Editing a minibinder against TsaE

The target is TsaE from Gammaproteobacteria, a protein that helps make the tRNA modification threonylcarbamoyladenosine. Its site combines loops, a short stretch of strand and a helical region.

Target sequence: MTGPAVQLIDEAATVAHGRAFAKRLTAGQIVYLEGALGAGKTTWVKGLLSGLGYAGVVTSPTFTLVECYTLPQLTLCHFDLYRLQDPQELEMIGFRDYLSPTALCCIEWPQRGVGALPRADWVLEFRHHEQGGRTLCCSRQKV

Starting binder, 64 residues: RERLSAAELRRRMRRNFREFRRRIREALAAAGPDGREQRRADRRARLHFYRLNEPLYEQLKALQ

On the target, Phe63, Leu65, Val66, Met92 and Ile93 offer nonpolar surface, accompanied by the charges of Glu67, Arg83, Glu89 and Asp97. The binder meets them with two helices. Throughout, residues numbered 63 or higher are the target's, and lower numbers are the binder's.

All structures and outcomes here come from computation, with nothing measured by experiment. Each variant is made from and compared with the reference, the best design so far.

Q: Arg46, on the second helix, rests against the target's Arg83. Is Arg46Glu a predicted upgrade or downgrade for binding?

A: A large downgrade. No reliable bound arrangement emerges, so contacts cannot explain it, though the target's nearby Glu89 may repel the new acid.

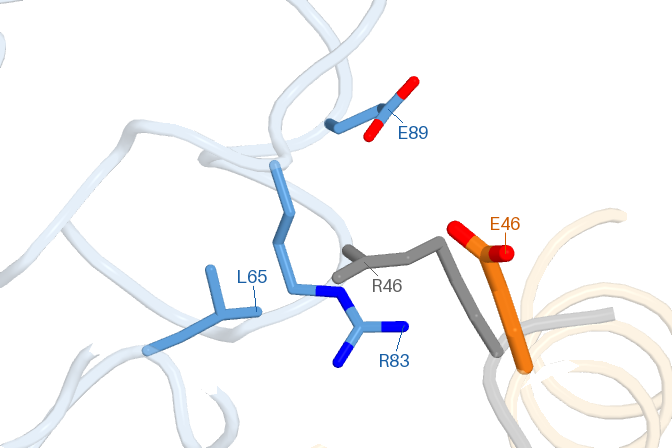
Arg46Glu, with the old side chain gray, the new one orange, and target Leu65, Arg83 and Glu89 blue. Each close-up shows one of several predicted models, with close polar atoms joined by dashes; some don't hold up in repeat predictions, and the text doesn't count them.

Q: Ile24, on the first helix, touches the target's Thr64. What's the computed verdict on Ile24Met?

A: Indifferent, and the reference stays. The longer methionine reaches Phe63 as well as Thr64, without evident benefit.

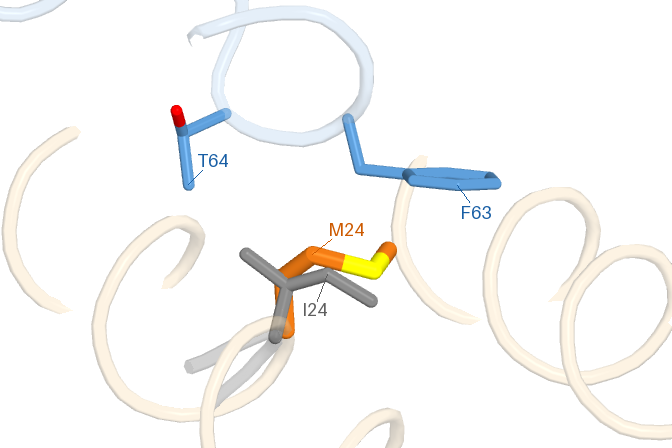
Ile24Met beside target Phe63 and Thr64.

Q: Arg21, also on the first helix, lies against the target's Thr64 and Val66. Which bin suits Arg21Met: stronger binder, weaker binder or no change?

A: A much weaker binder, by prediction. Methionine only grazes those residues, although Tyr57 gains a hydrogen bond to Gln88. This spot may prefer a side chain with a polar end.

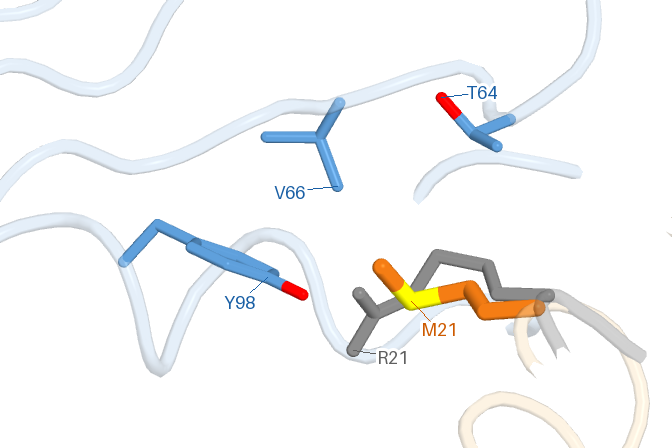
Arg21Met near target Thr64, Val66 and Tyr98.

Q: Phe17 nestles against the target's Leu65, Val66 and Ile93, while Ile24 meets Thr64, Leu28 meets Phe63 and Arg46 meets Arg83. With Phe17His, Ile24Thr, Leu28Ala and Arg46Lys, is predicted binding increased, decreased or unchanged?

A: Greatly decreased, with no dependable model of the complex. Three edits strip nonpolar surface from the first helix, a plausible cause, but none can be singled out.

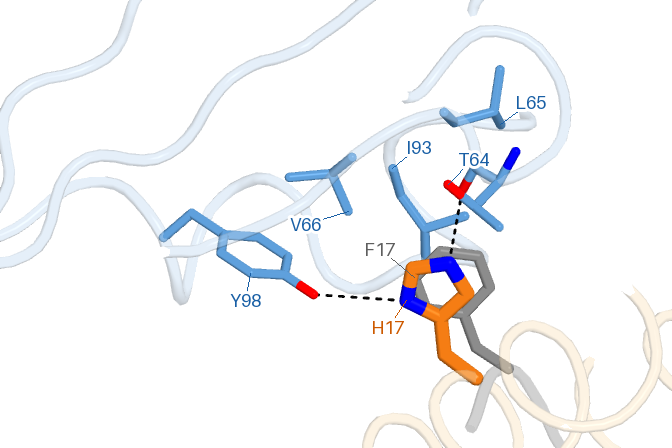
Phe17His among target Leu65, Val66 and Ile93.

Q: Phe17 and Arg21 together cover the target's Thr64, Leu65, Val66 and Ile93. Would you expect Phe17Met with Arg21Pro to bind more tightly or more loosely than the reference?

A: Far more loosely, the prediction says, and the binder's placement is uncertain. Proline may disrupt the first helix, and methionine may fill the ring's space poorly.

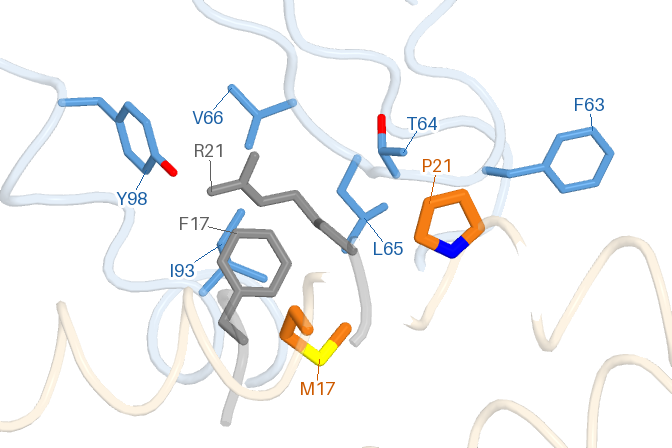
Phe17Met and Arg21Pro near target Thr64, Leu65, Val66 and Ile93.

Q: Arg39, on the second helix, only brushes the target's Phe63 and Arg83. What does Arg39Glu do to predicted affinity?

A: It raises it, and this variant becomes the reference. Glu39 forms a salt bridge with Arg83, while Arg46 stops leaning on that residue. Replacing a like charge with an opposite one probably explains the gain.

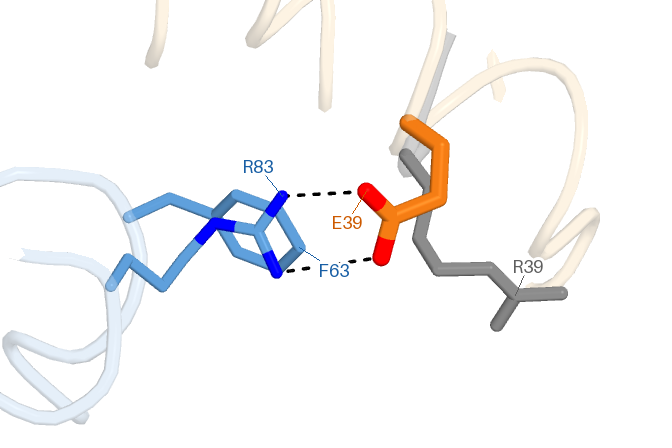
Arg39Glu beside target Phe63 and Arg83.

Q: Phe17 now touches the target's Tyr98 along with Leu65, Val66 and Ile93. Is Phe17Ser an upgrade or a downgrade?

A: A steep downgrade in modelled binding, with no trustworthy placement. Small, polar serine presumably leaves this hydrophobic patch uncovered. Because the edit comes alone, it shows how much the prediction depends on Phe17.

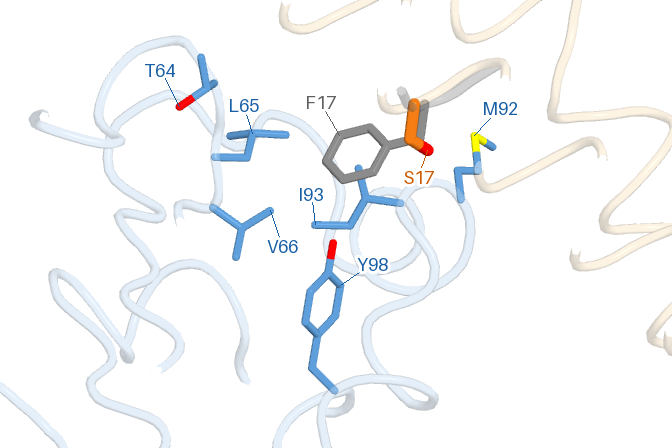
Phe17Ser among target Leu65, Val66, Ile93 and Tyr98.

Q: Phe17 covers that same patch, Arg46 sits near the like charge of Arg83, Asn53 hydrogen-bonds to the backbone of Met92, and Glu54 touches Met92. What's the verdict on Phe17Leu, Arg46His, Asn53Tyr and Glu54Asp together?

A: Unfavorable: much weaker predicted binding. The complex is too uncertain to read contacts from. Losing the ring at 17 or the amide at 53 could contribute, but the four effects are entangled.

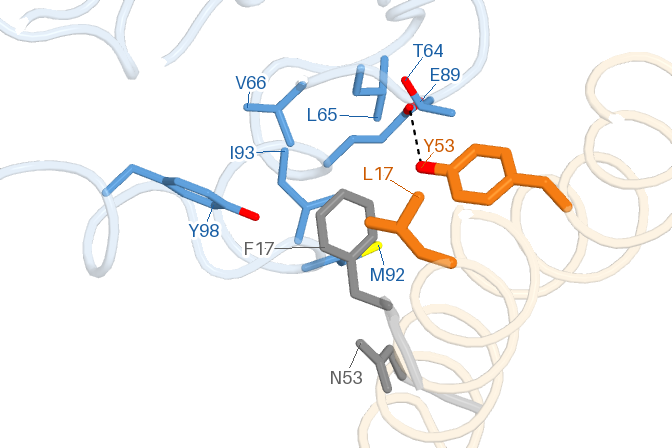
Phe17Leu and Asn53Tyr near target Leu65, Val66, Met92 and Ile93.

Q: Phe20 skims the target's loop from Phe63 to Leu65, Leu28 touches Phe63, Arg46 neighbors Arg83, and Glu54 touches Met92. Do Phe20Val, Leu28Phe, Arg46Gln and Glu54Ile give a stronger binder, a weaker binder or no change?

A: A far weaker binder is predicted, without a settled position. Side-chain size changes on one helix and charge on the other, so the cause stays open.

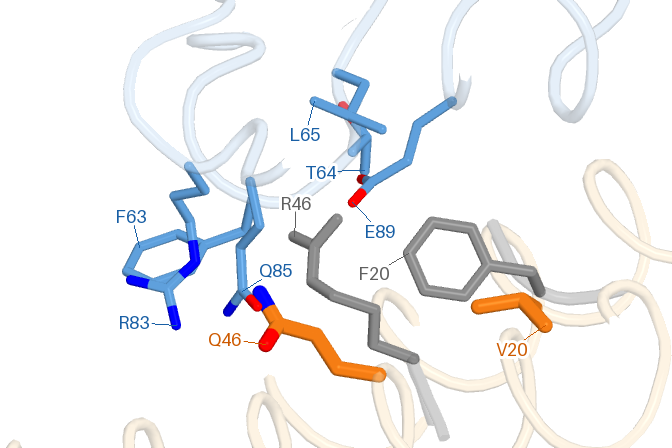
Arg46Gln and Phe20Val near target Phe63, Leu65, Arg83 and Glu89.

Q: Arg21 lies against the target's Thr64 and Val66, and Ile24 against Thr64. With Arg21Gln and Ile24Met, is computed binding increased, decreased or unchanged?

A: Increased, and both edits enter the reference. Gln21 hydrogen-bonds to the backbone of Thr64 and Val66, and Met24 spans Phe63 and Thr64. Gln38 picks up Phe63, while Phe17 loses Tyr98. Since Ile24Met alone was neutral in the starting design, glutamine is the likelier contributor. Its amide can pair with exposed backbone as methionine at 21 could not.

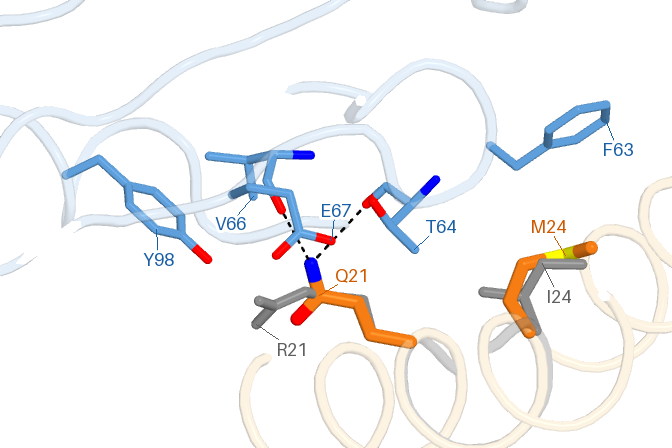
Arg21Gln and Ile24Met beside target Phe63, Thr64 and Val66.

Q: Glu54, on the second helix, rests on the target's Met92. Would you expect Glu54Ile to bind more tightly or more loosely?

A: Neither; it is predicted to bind about as well and is not kept. Isoleucine also touches Met92, suggesting that this contact needs no charge.

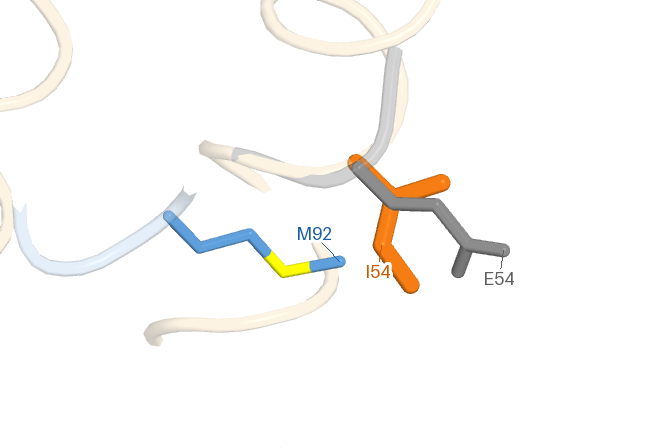
Glu54Ile beside target Met92.

Q: In the current reference, Arg46 sits near the target's Arg83 and forms a salt bridge with Glu89. What does Arg46Glu do to predicted affinity here?

A: It reduces it sharply. Glu46 bridges to Arg83 and Tyr57 gains a hydrogen bond to Gln88, but the Glu89 bridge is gone, Glu39 loses Arg83 and Glu54 loses Met92. The new acid seems to take Glu39's partner, leaving one salt bridge where there were two.

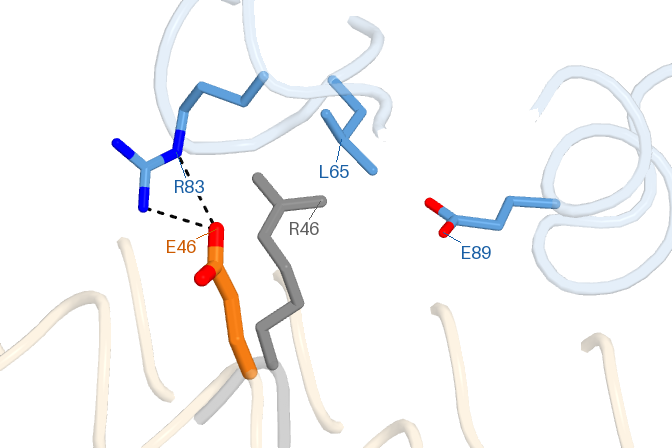
Arg46Glu near target Leu65, Arg83 and Glu89.

Q: On the first helix, Arg14 forms a salt bridge with the target's Asp97, and Leu28 touches Phe63. Where does Arg14Lys with Leu28Phe belong: stronger, weaker or no change?

A: Weaker, by prediction. Both new residues keep those contacts and Phe20 gains Leu65, but Met24 loses Thr64 and Gln38 loses Phe63. The bulkier ring may disturb its neighbors, though lysine could share the blame.

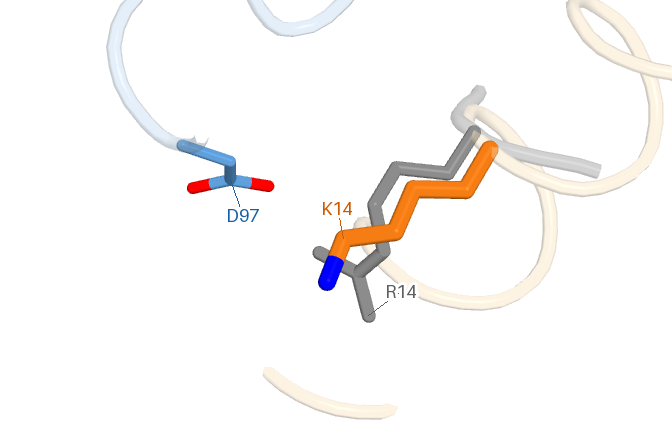
Arg14Lys beside target Asp97.

Q: Asn53 and Glu54 both touch the target's Met92, with Asn53 hydrogen-bonding to its backbone. What's the verdict on Asn53Tyr with Glu54Pro?

A: Very unfavorable for modelled binding. Tyr53 touches Met92 without the hydrogen bond, Pro54 makes no lasting contact, and Arg46 is no longer close to Arg83. Both the missing bond and proline's strain on the helix may matter.

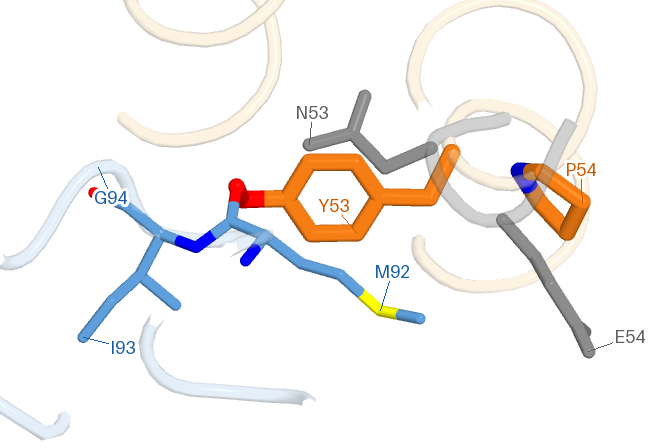
Asn53Tyr and Glu54Pro near target Met92, Ile93 and Gly94.

Q: Asp42 touches the target's Phe63 and forms a salt bridge with Arg83. Tyr50 touches Met92 and hydrogen-bonds to Glu89, while Ala7 and Glu58 have no steady partners. With Ala7Glu, Asp42Tyr, Tyr50Leu and Glu58Arg, is predicted binding increased, decreased or unchanged?

A: Increased, and all four join the reference. Tyr42 lies against Phe63 and Arg83 without the salt bridge, Leu50 only grazes Glu89 and Met92, and Glu7 and Arg58 remain unengaged. Phe20 gains Leu65, Glu39 gains Phe63, and Arg46 leaves Arg83 and hydrogen-bonds to Gln85. A ring suits both aromatic and arginine neighbors, so Tyr42 may repay the lost polar contacts, but its contribution is not isolated.

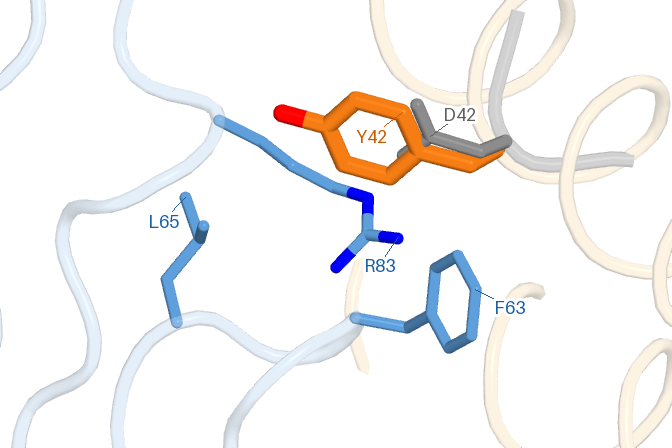
Asp42Tyr among target Phe63, Leu65 and Arg83.

Q: Phe20, on the first helix, now rests on the target's Thr64 and Leu65. Is Phe20Asp an upgrade or a downgrade?

A: A predicted downgrade. Asp20 holds no steady contact, and Arg46 loses both Gln85 and Glu89. A short acid probably cannot cover Leu65, and the effect appears to spread to the second helix.

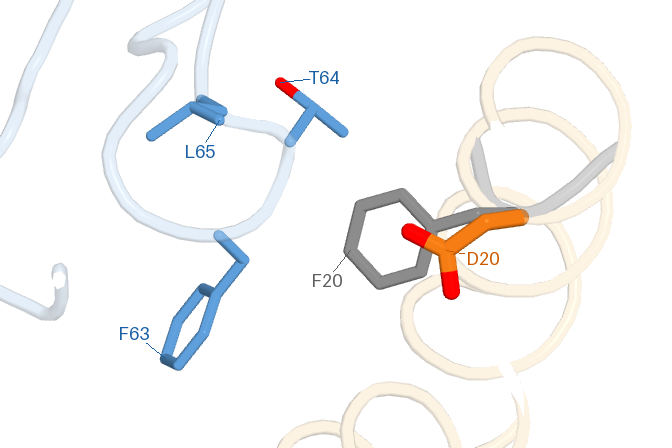
Phe20Asp near target Phe63, Thr64 and Leu65.

Q: Met24 spans the target's Phe63 and Thr64, while Glu39 touches Phe63 and bridges to Arg83. What do Met24Tyr and Glu39Pro do to computed affinity?

A: They reduce it greatly. Tyr24 keeps only Phe63, which Pro39 scarcely reaches, and the salt bridge disappears. Leu28 loses Phe63 and Arg46 its hydrogen bond to Gln85, although Asn53 gains packing against Met92 and Leu60 against Glu91. Lost charge pairing and a distorted helix are plausible causes, and tyrosine's bulk may add to them.

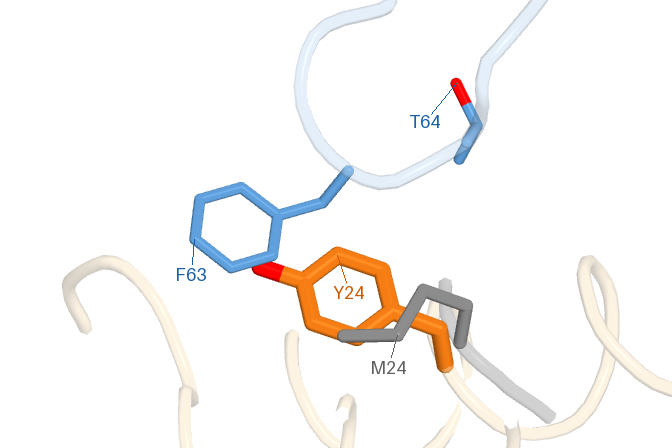
Met24Tyr beside target Phe63 and Thr64.

The best design carries Ala7Glu, Arg21Gln, Ile24Met, Arg39Glu, Asp42Tyr, Tyr50Leu and Glu58Arg. It is predicted to bind far better than the starting binder, with a confidently modelled interface.

Final sequence: RERLSAEELRRRMRRNFREFQRRMREALAAAGPDGREQERAYRRARLHFLRLNEPLYRQLKALQ

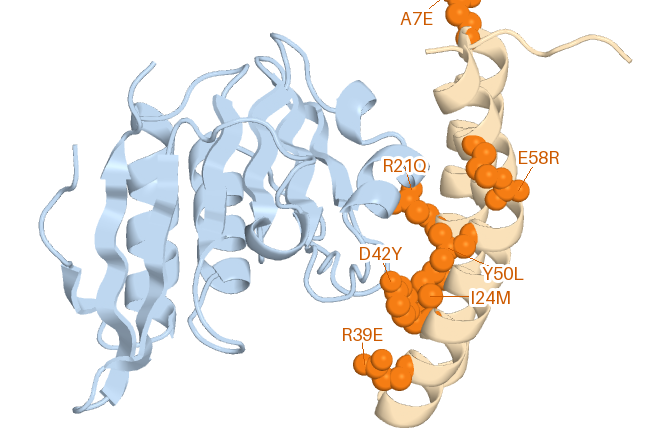
The final complex, with the target pale blue, the binder pale orange and side chains that differ from the start as orange spheres.

On the first helix, the predictions favor a large hydrophobic ring at 17 against the target's Leu65, Val66 and Ile93, and another at 20 over Thr64 and Leu65. Position 21 appears to want a polar end, with glutamine pairing to the backbone of Thr64 and Val66. The best design also covers Phe63 with Met24 and Leu28, and pairs Arg14 with Asp97 and the unedited Arg25 with Glu67.

On the second helix, they favor an acid at 39 for the target's Arg83 and arginine at 46 for Glu89 and Gln85. Tyrosine at 42 beside Phe63 and asparagine at 53 against the Met92 backbone have support only from grouped edits. Phe49 and Tyr57 cover the Met92 region but are untested, while position 54 accepts glutamate or isoleucine.

The predictions argue against small polar residues at 17 or 20, methionine at 21 and an acid at 46. Proline in either helix also looks unwise, since every variant containing it fares much worse, though always alongside another edit.